How do you grip a surface that is greasy in some places and charged in others? The site on this ACT domain-containing protein from Candidatus Lokiarchaeota spans helices, strands and loops, mixing hydrophobic side chains with lysines and acids. Any polar group a binder covers there gives up water and needs something in return.

The target sequence: MEQDEQEEKKQISYGKLMQKKDFDENTFIPNSVREKIKNTPFYLFIFIPADDLIKLSIFPCQNSDVKKILIRLKEFSPDLVKGISDVLKKFNLDIGTIHTTGLCFEAINCFYETYIDAATLREKNISIEKVRDEFLHVQRVREVKIIDIDIDSN

The starting design, an 81-residue minibinder: DDDDRFLIIKVDDDDDDDEVFVGLFFDDDDDDGLPAFALSNNDDPYLVELIRLDDDEFLIIVTNENGDEKTLILDLDDLDQ

Structure prediction before any mutation:
Amino acid sequence: MEQDEQEEKKQISYGKLMQKKDFDENTFIPNSVREKIKNTPFYLFIFIPADDLIKLSIFPCQNSDVKKILIRLKEFSPDLVKGISDVLKKFNLDIGTIHTTGLCFEAINCFYETYIDAATLREKNISIEKVRDEFLHVQRVREVKIIDIDIDSN
Amino acid sequence: DDDDRFLIIKVDDDDDDDEVFVGLFFDDDDDDGLPAFALSNNDDPYLVELIRLDDDEFLIIVTNENGDEKTLILDLDDLDQ
């Protein structure tokens, strides 16, 4: 019974990568809006659903090496934020941050979600497991997931 | 002696009901600060988004449970450093 964590499954945001070819062929984005965004090989789509709307943010990306880092926290504190920041800096991931959200329920269930261009991990041959372990050593961190954001083709 | 900075920004609506604060953590090195957040001490959940617009410019979006948004543009050049 305790193995099924039934109340703790939601994500704040949902991300997908789109190649430029598919992005250019998409017809729901007005041309006057499309011409304002930087021309890049990939575009990151981040969906944040709510009861009466879905917010969509679109970010130009040079790489397909985008990762989402989900951190579940026991309690929010400035020391926790510093610990997370220090890990990001250790792996040169801080400069690749694209979009970060945070949400707390009752101050004791906090979620931190960040989308990062993680090309430096591949370039320096740094394992994801090593990064995940470093986050788990930060005090008050309960759970860490690192998710590859897949390219949505067709 | 420039230490790490934790900046607290009040997203004010002038009412006494709820006050929402956003926390940002900035390193004292040449690296840009990293986004951080803090939620209000009230009972209602608030969603905080931090989005980089430029080298020193950030968009902060705070959304309450009813979907009401408040936005703030933070320019690090306006801070005293």

All structures and outcomes here are computed predictions rather than laboratory measurements. Each mutant is built from, and compared with, the best design so far, called the working design. Swaps always refer to the binder.

## G23Y

G23, in the binder's second strand, has no lasting contact with the target. Does G23Y reduce affinity? No, it is predicted to raise it, and the mutant becomes the working design.

The tyrosine rests against the target's F76 and P78. Its ring probably covers hydrophobic surface that glycine, with no side chain, cannot reach.

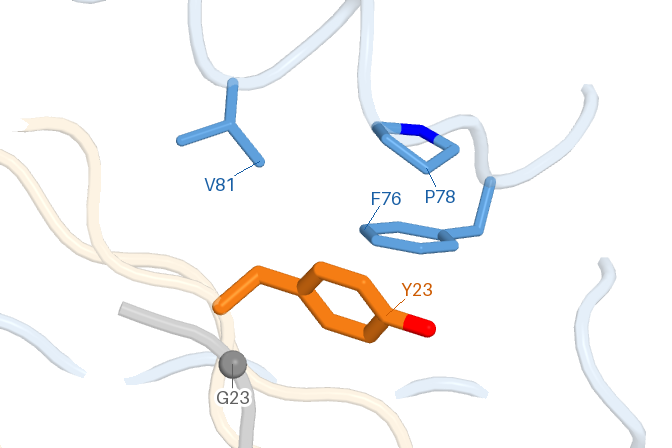
G23Y near target F76, P78 and V81, with the old residue in gray, the new side chain in orange and target residues in blue. The close-ups each come from a single predicted structure, whose polar contacts are dashed; the text goes by what most predictions agree on, which may be fewer bonds.

## L39I/D43G

The binder's L39, in strand three, touches target F76, C104 and A107, while its loop residue D43 sits near the like-charged target E106. Does L39I/D43G weaken binding? No, predicted binding looks unaffected, and the working design stays.

I39 meets target G102 and C104, and G43 only grazes E106. Binder R52 also loses hydrogen bonds to target D94 and T97. Reduced repulsion may offset the losses, or neither may matter much.

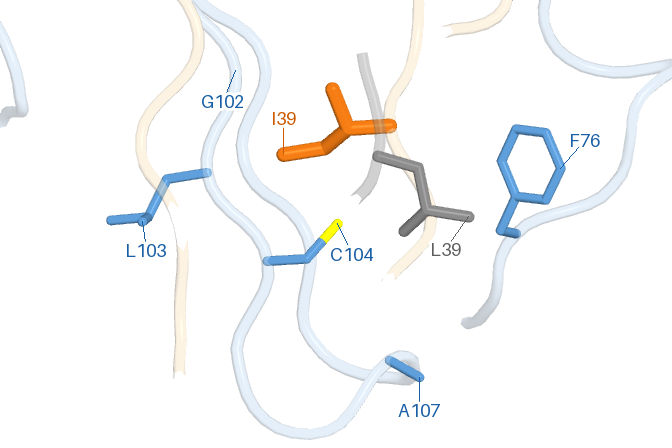
L39I beside target F76, G102, L103, C104 and A107.

## F37W

F37, in the binder's third strand, nestles among target L73, F76, V81, C104, C110 and Y112. Is F37W an upgrade? No, it is a predicted downgrade, and is dropped.

The pose shifts, leaving tryptophan without steady contact. The larger ring system probably cannot fit where phenylalanine does.

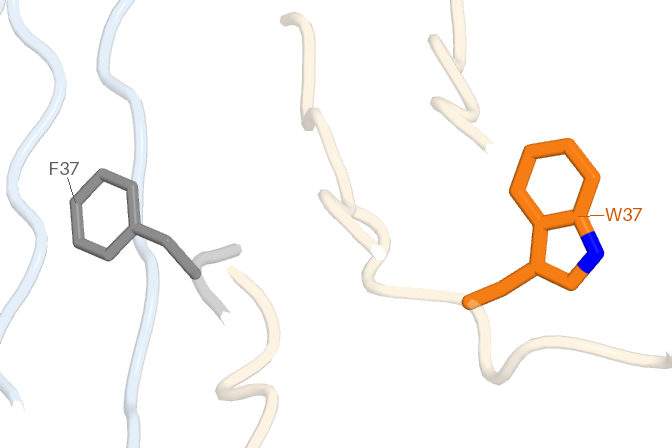
F37W, with the old binder laid onto the new pose and no target residue close enough to draw.

## P35V

In the same strand, P35 leans on target S85. What is the expected effect of P35V? It is expected to enhance binding, and is carried forward.

Valine reaches target V81, I84 and Y112, and neighbouring L34 gains contact with target S85 and D94, although binder R52 loses its hydrogen bonds to D94 and T97. Valine suits strands better than proline, so both backbone geometry and hydrophobic burial may contribute.

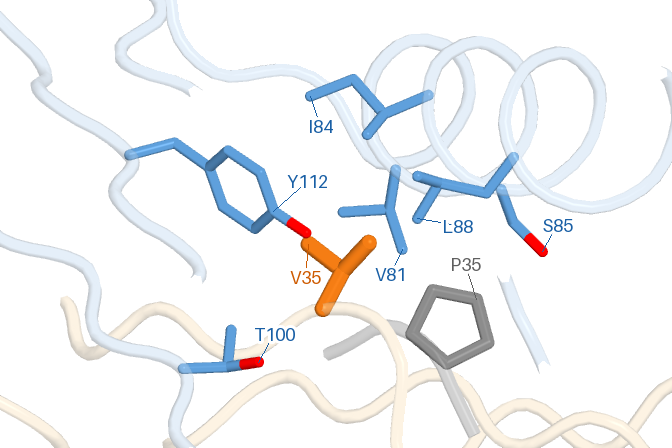
P35V among target V81, I84, S85 and Y112.

## D3E/L47I

The binder's loop residue D3 brushes target K89, and L47, in strand four, touches target I12, I48, T101 and L103. Does D3E/L47I reduce affinity? Yes, predicted affinity falls, so neither swap stays.

E3 finds no steady partner, while I47 keeps only I12 and L103. Branching closer to the backbone may cost isoleucine some reach, though the swaps' effects cannot be separated.

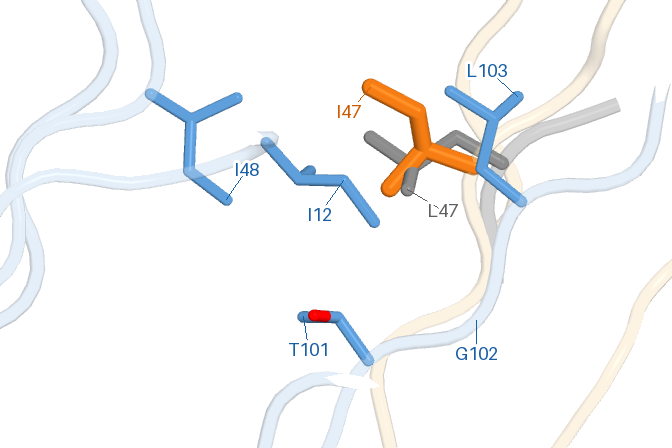
L47I near target I12, I48, T101 and L103.

## D1N

D1, at the binder's N-terminus, makes glancing contact with target K82. Does D1N weaken binding? No, modelled binding is about the same, and the swap is set aside.

Asparagine makes no lasting contact, suggesting that this terminal side chain contributes little.

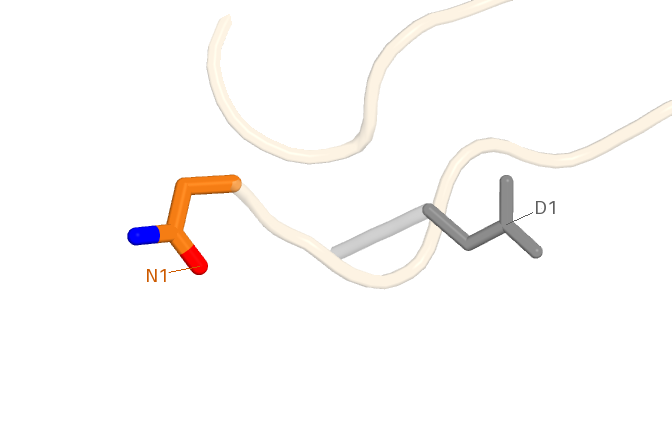
D1N, with the old binder overlaid on the new pose and no target residue near enough to show.

## D43G

The binder's loop residue D43 now lies against target E106. Is D43G alone an upgrade? No, the prediction is more of a sidegrade, leaving the working design unchanged.

Glycine forms a backbone-to-backbone hydrogen bond with E106. That requires no side chain, which may explain why the aspartate is dispensable.

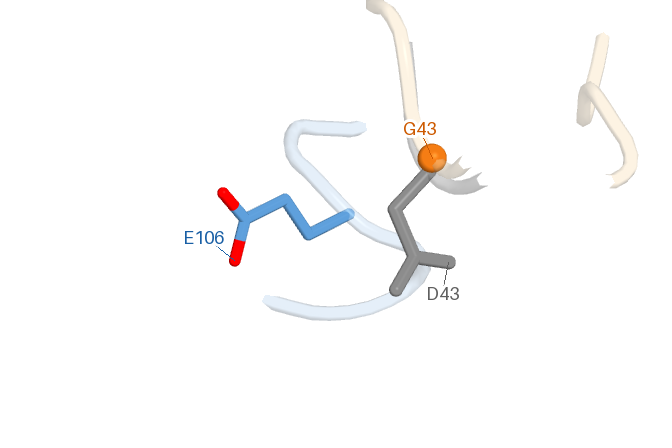
D43G next to target E106.

## D1N/D4I/D30T

D4, in the binder's first strand, forms salt bridges with target K82 and K89 but sits near the acidic D86. In the binder's loops, D1 skims target K82 and D30 lies near target D94. What should we expect from D1N/D4I/D30T? Binding is expected to improve, and all three swaps are kept.

I4 settles against target S85 and K89, while N1 and T30 lightly touch K89 and I95, respectively. Binder D3 gains a backbone hydrogen bond to K89. Shedding negative charge near target acids plausibly outweighs the lost salt bridges, but no single swap can claim the credit.

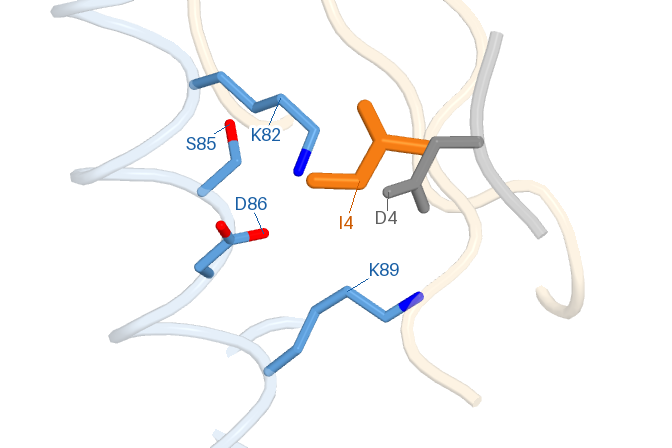
D4I alongside target K82, S85, D86 and K89.

## D3N/P45L/R52N

In the binder's loops, D3 bonds through its backbone to target K89, and P45 touches target F105. R52, in strand four, grazes target I98. Does D3N/P45L/R52N reduce affinity? Yes, computed affinity drops, and the mutant is discarded.

N3 hardly reaches K89, L45 adds target L103, and N52 hydrogen-bonds to target T97. However, the backbone hydrogen bond between binder A36 and target G102 disappears. Disturbed strand pairing may be the cost, though which swap causes it is unclear.

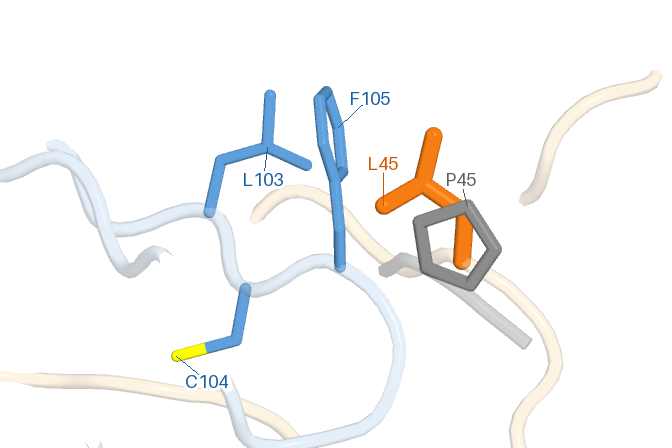
P45L beside target L103, C104 and F105.

## F25G/L39I

The binder's F25, in strand two, covers target P78, V81 and K82, while L39 contacts target F76, C104 and A107. Does F25G/L39I weaken binding? No, it is predicted to strengthen it, and both swaps join the working design.

G25 only skims target V81 and S85, I39 retains F76 and C104, and binder F6 picks up V81 as binder F37 lets it go. The earlier neutral result with L39I hints that removing the ring matters, but the background differed. The contacts alone do not explain the gain.

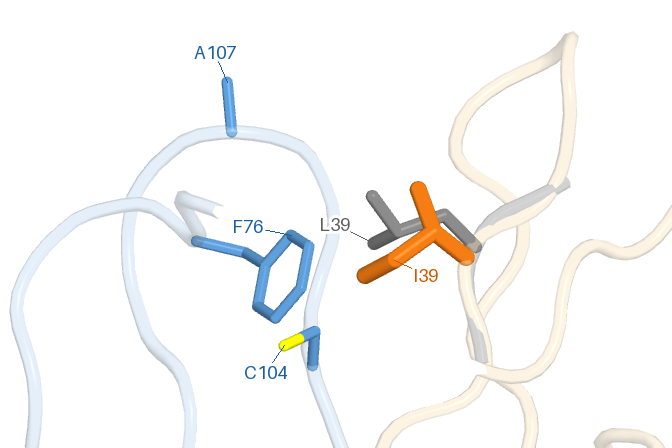
L39I with target F76, C104 and A107.

## F37I/I51F

Binder F37 now touches target L73, F76, I84, G102, C104 and Y112. I51, in the binder's fourth strand, meets target F59 and H99. Is F37I/I51F an upgrade? No, it is a large predicted downgrade, and is rejected.

F51 keeps the same partners, but I37 holds only F76. An underfilled pocket around position 37 is the likeliest explanation, although I51F could contribute.

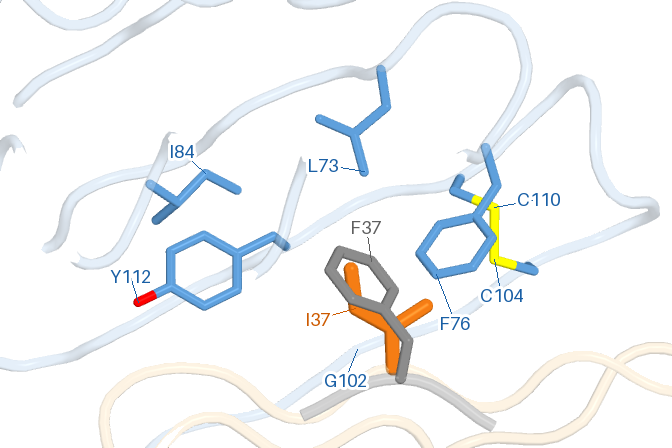
F37I amid target L73, F76, I84, C104 and Y112.

## D27Y

D27, in the binder's second strand, forms a salt bridge with target K89 while lying near the like-charged D94. What is the expected effect of D27Y? It is expected to diminish binding greatly, so aspartate stays.

Tyrosine still touches K89 but cannot pair with its charge. Binder I4 also loses K89, and binder D32 loses target I95. The salt bridge seems to be worth more than any relief from repulsion.

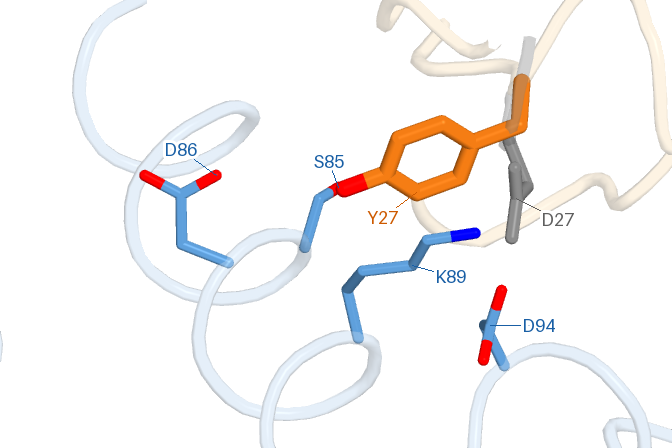
D27Y near target S85, D86, K89 and D94.

## D43E/I51L

Binder D43 touches target E106 and shares a backbone hydrogen bond with it, while binder I51 sits against target F59 and H99. Does D43E/I51L reduce affinity? No, predicted affinity stays about level, and the working design stands.

Both replacements preserve those contacts, probably because an acid replaces an acid and one aliphatic side chain replaces another.

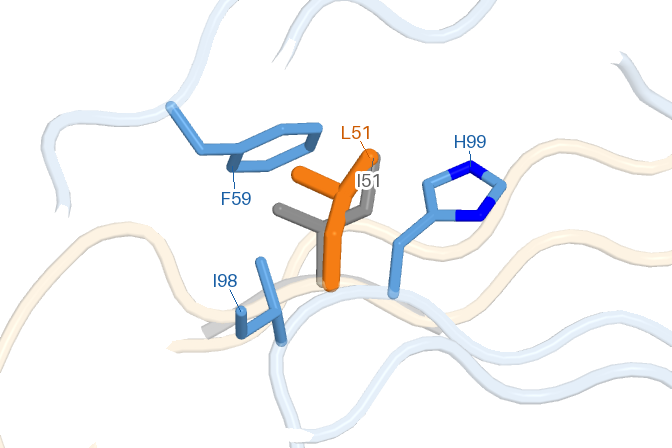
I51L beside target F59, I98 and H99.

## D3S/D32S

Binder D3 has its backbone hydrogen bond to target K89, and D32, in strand three, lies against target D94 and I95. Does D3S/D32S weaken binding? No, modelled binding strengthens, and both swaps are adopted.

S3 only brushes K89, but S32 hydrogen-bonds to the backbone of D94. Binder T30 also gains a hydrogen bond to D94 and contact with I95. A small hydroxyl plausibly suits this acidic neighbour better than a carboxylate, though neither swap is tested alone.

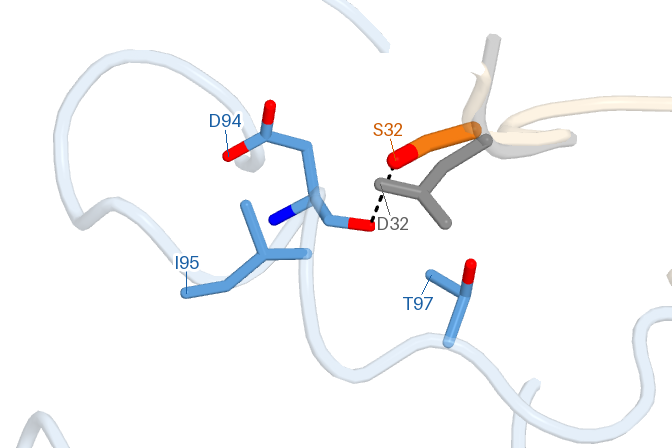
D32S near target D94, I95 and T97.

## L34M

L34, in the binder's third strand, touches target S85, L88 and D94, and its backbone hydrogen-bonds to target Y112. Is L34M an upgrade? No, it is predicted to be a sidegrade, so leucine remains.

Methionine reproduces these interactions, suggesting that a similarly sized hydrophobic side chain serves about as well.

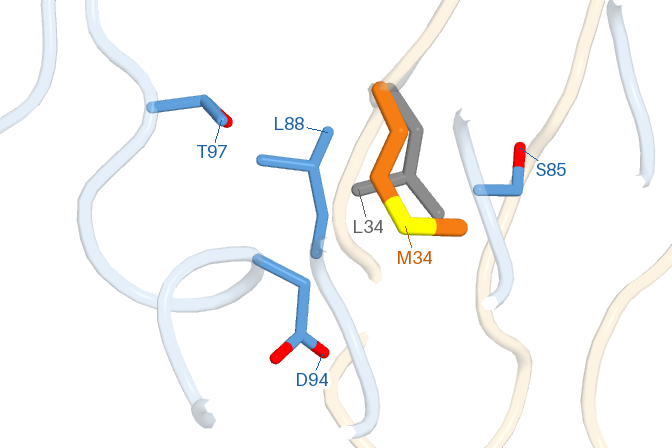
L34M among target S85, L88, D94 and T97.

## S3D/V48L

Binder S3 lightly touches target K89. V48, in the binder's fourth strand, both nestles against target G102 and pairs with its backbone. What should S3D/V48L do to binding? It is expected to diminish it sharply, and the mutant is dropped.

D3 forms a salt bridge with K89, while L48 keeps the backbone hydrogen bond but loses the close fit against G102. Since earlier working designs carried D3, suspicion falls on leucine, whose shape may suit this strand less well. The pair does not prove it.

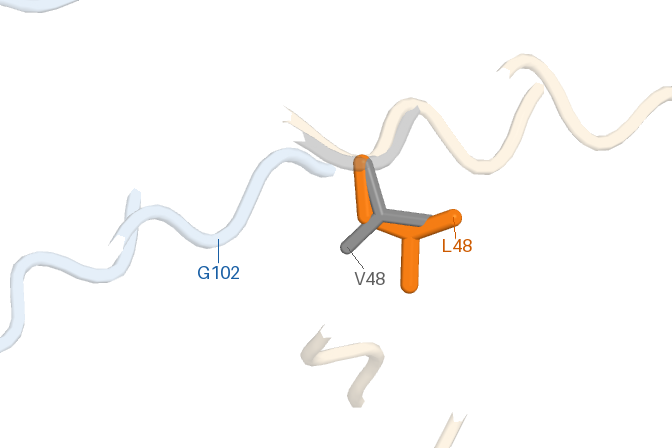
V48L next to target G102.

## What this target wants

The best design carries D1N/D3S/D4I/G23Y/F25G/D30T/D32S/P35V/L39I. It is predicted to bind far better than the start, with a confidently modelled interface.

Its sequence: NDSIRFLIIKVDDDDDDDEVFVYLGFDDDTDSGLVAFAISNNDDPYLVELIRLDDDEFLIIVTNENGDEKTLILDLDDLDQ

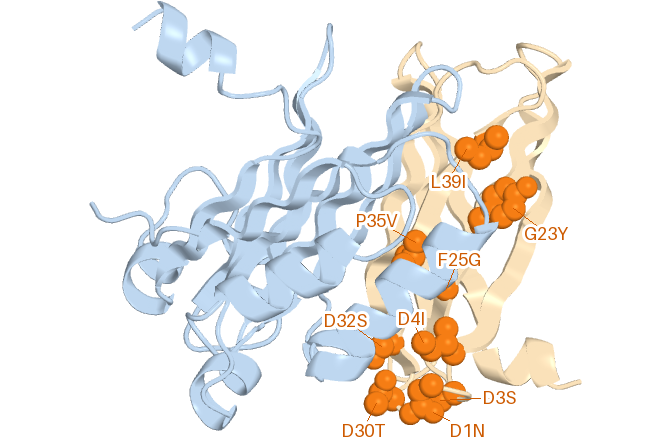
The final complex, with the target in pale blue, the binder in pale orange and side chains that differ from the start as orange spheres.

The predictions favor a closely fitted hydrophobic centre. Binder position 37 prefers phenylalanine against target L73, F76, C104 and Y112: tryptophan fares worse, and the mutant carrying isoleucine far worse. Valine at 35 and tyrosine at 23 each help on their own, extending coverage over target V81, I84, F76 and P78.

They also favor preserving the backbone pairing of binder A36 and V48 with target G102, and of binder L50 with target T100. Keeping binder L47 and V48 looks prudent, although both were changed only alongside other swaps. Binder E49 and E69 pair with target K55 but remain untested. Conservative swaps at binder positions 34, 43 and 51 appear neutral.

Around the edge, the predictions favor keeping binder D27 paired with target K89, while using neutral residues at other positions facing target D86 and D94: isoleucine at 4 and small hydroxyl side chains at 30 and 32, all supported only in combination. They argue against resizing the central phenylalanine, disturbing the paired strands, or removing acids indiscriminately.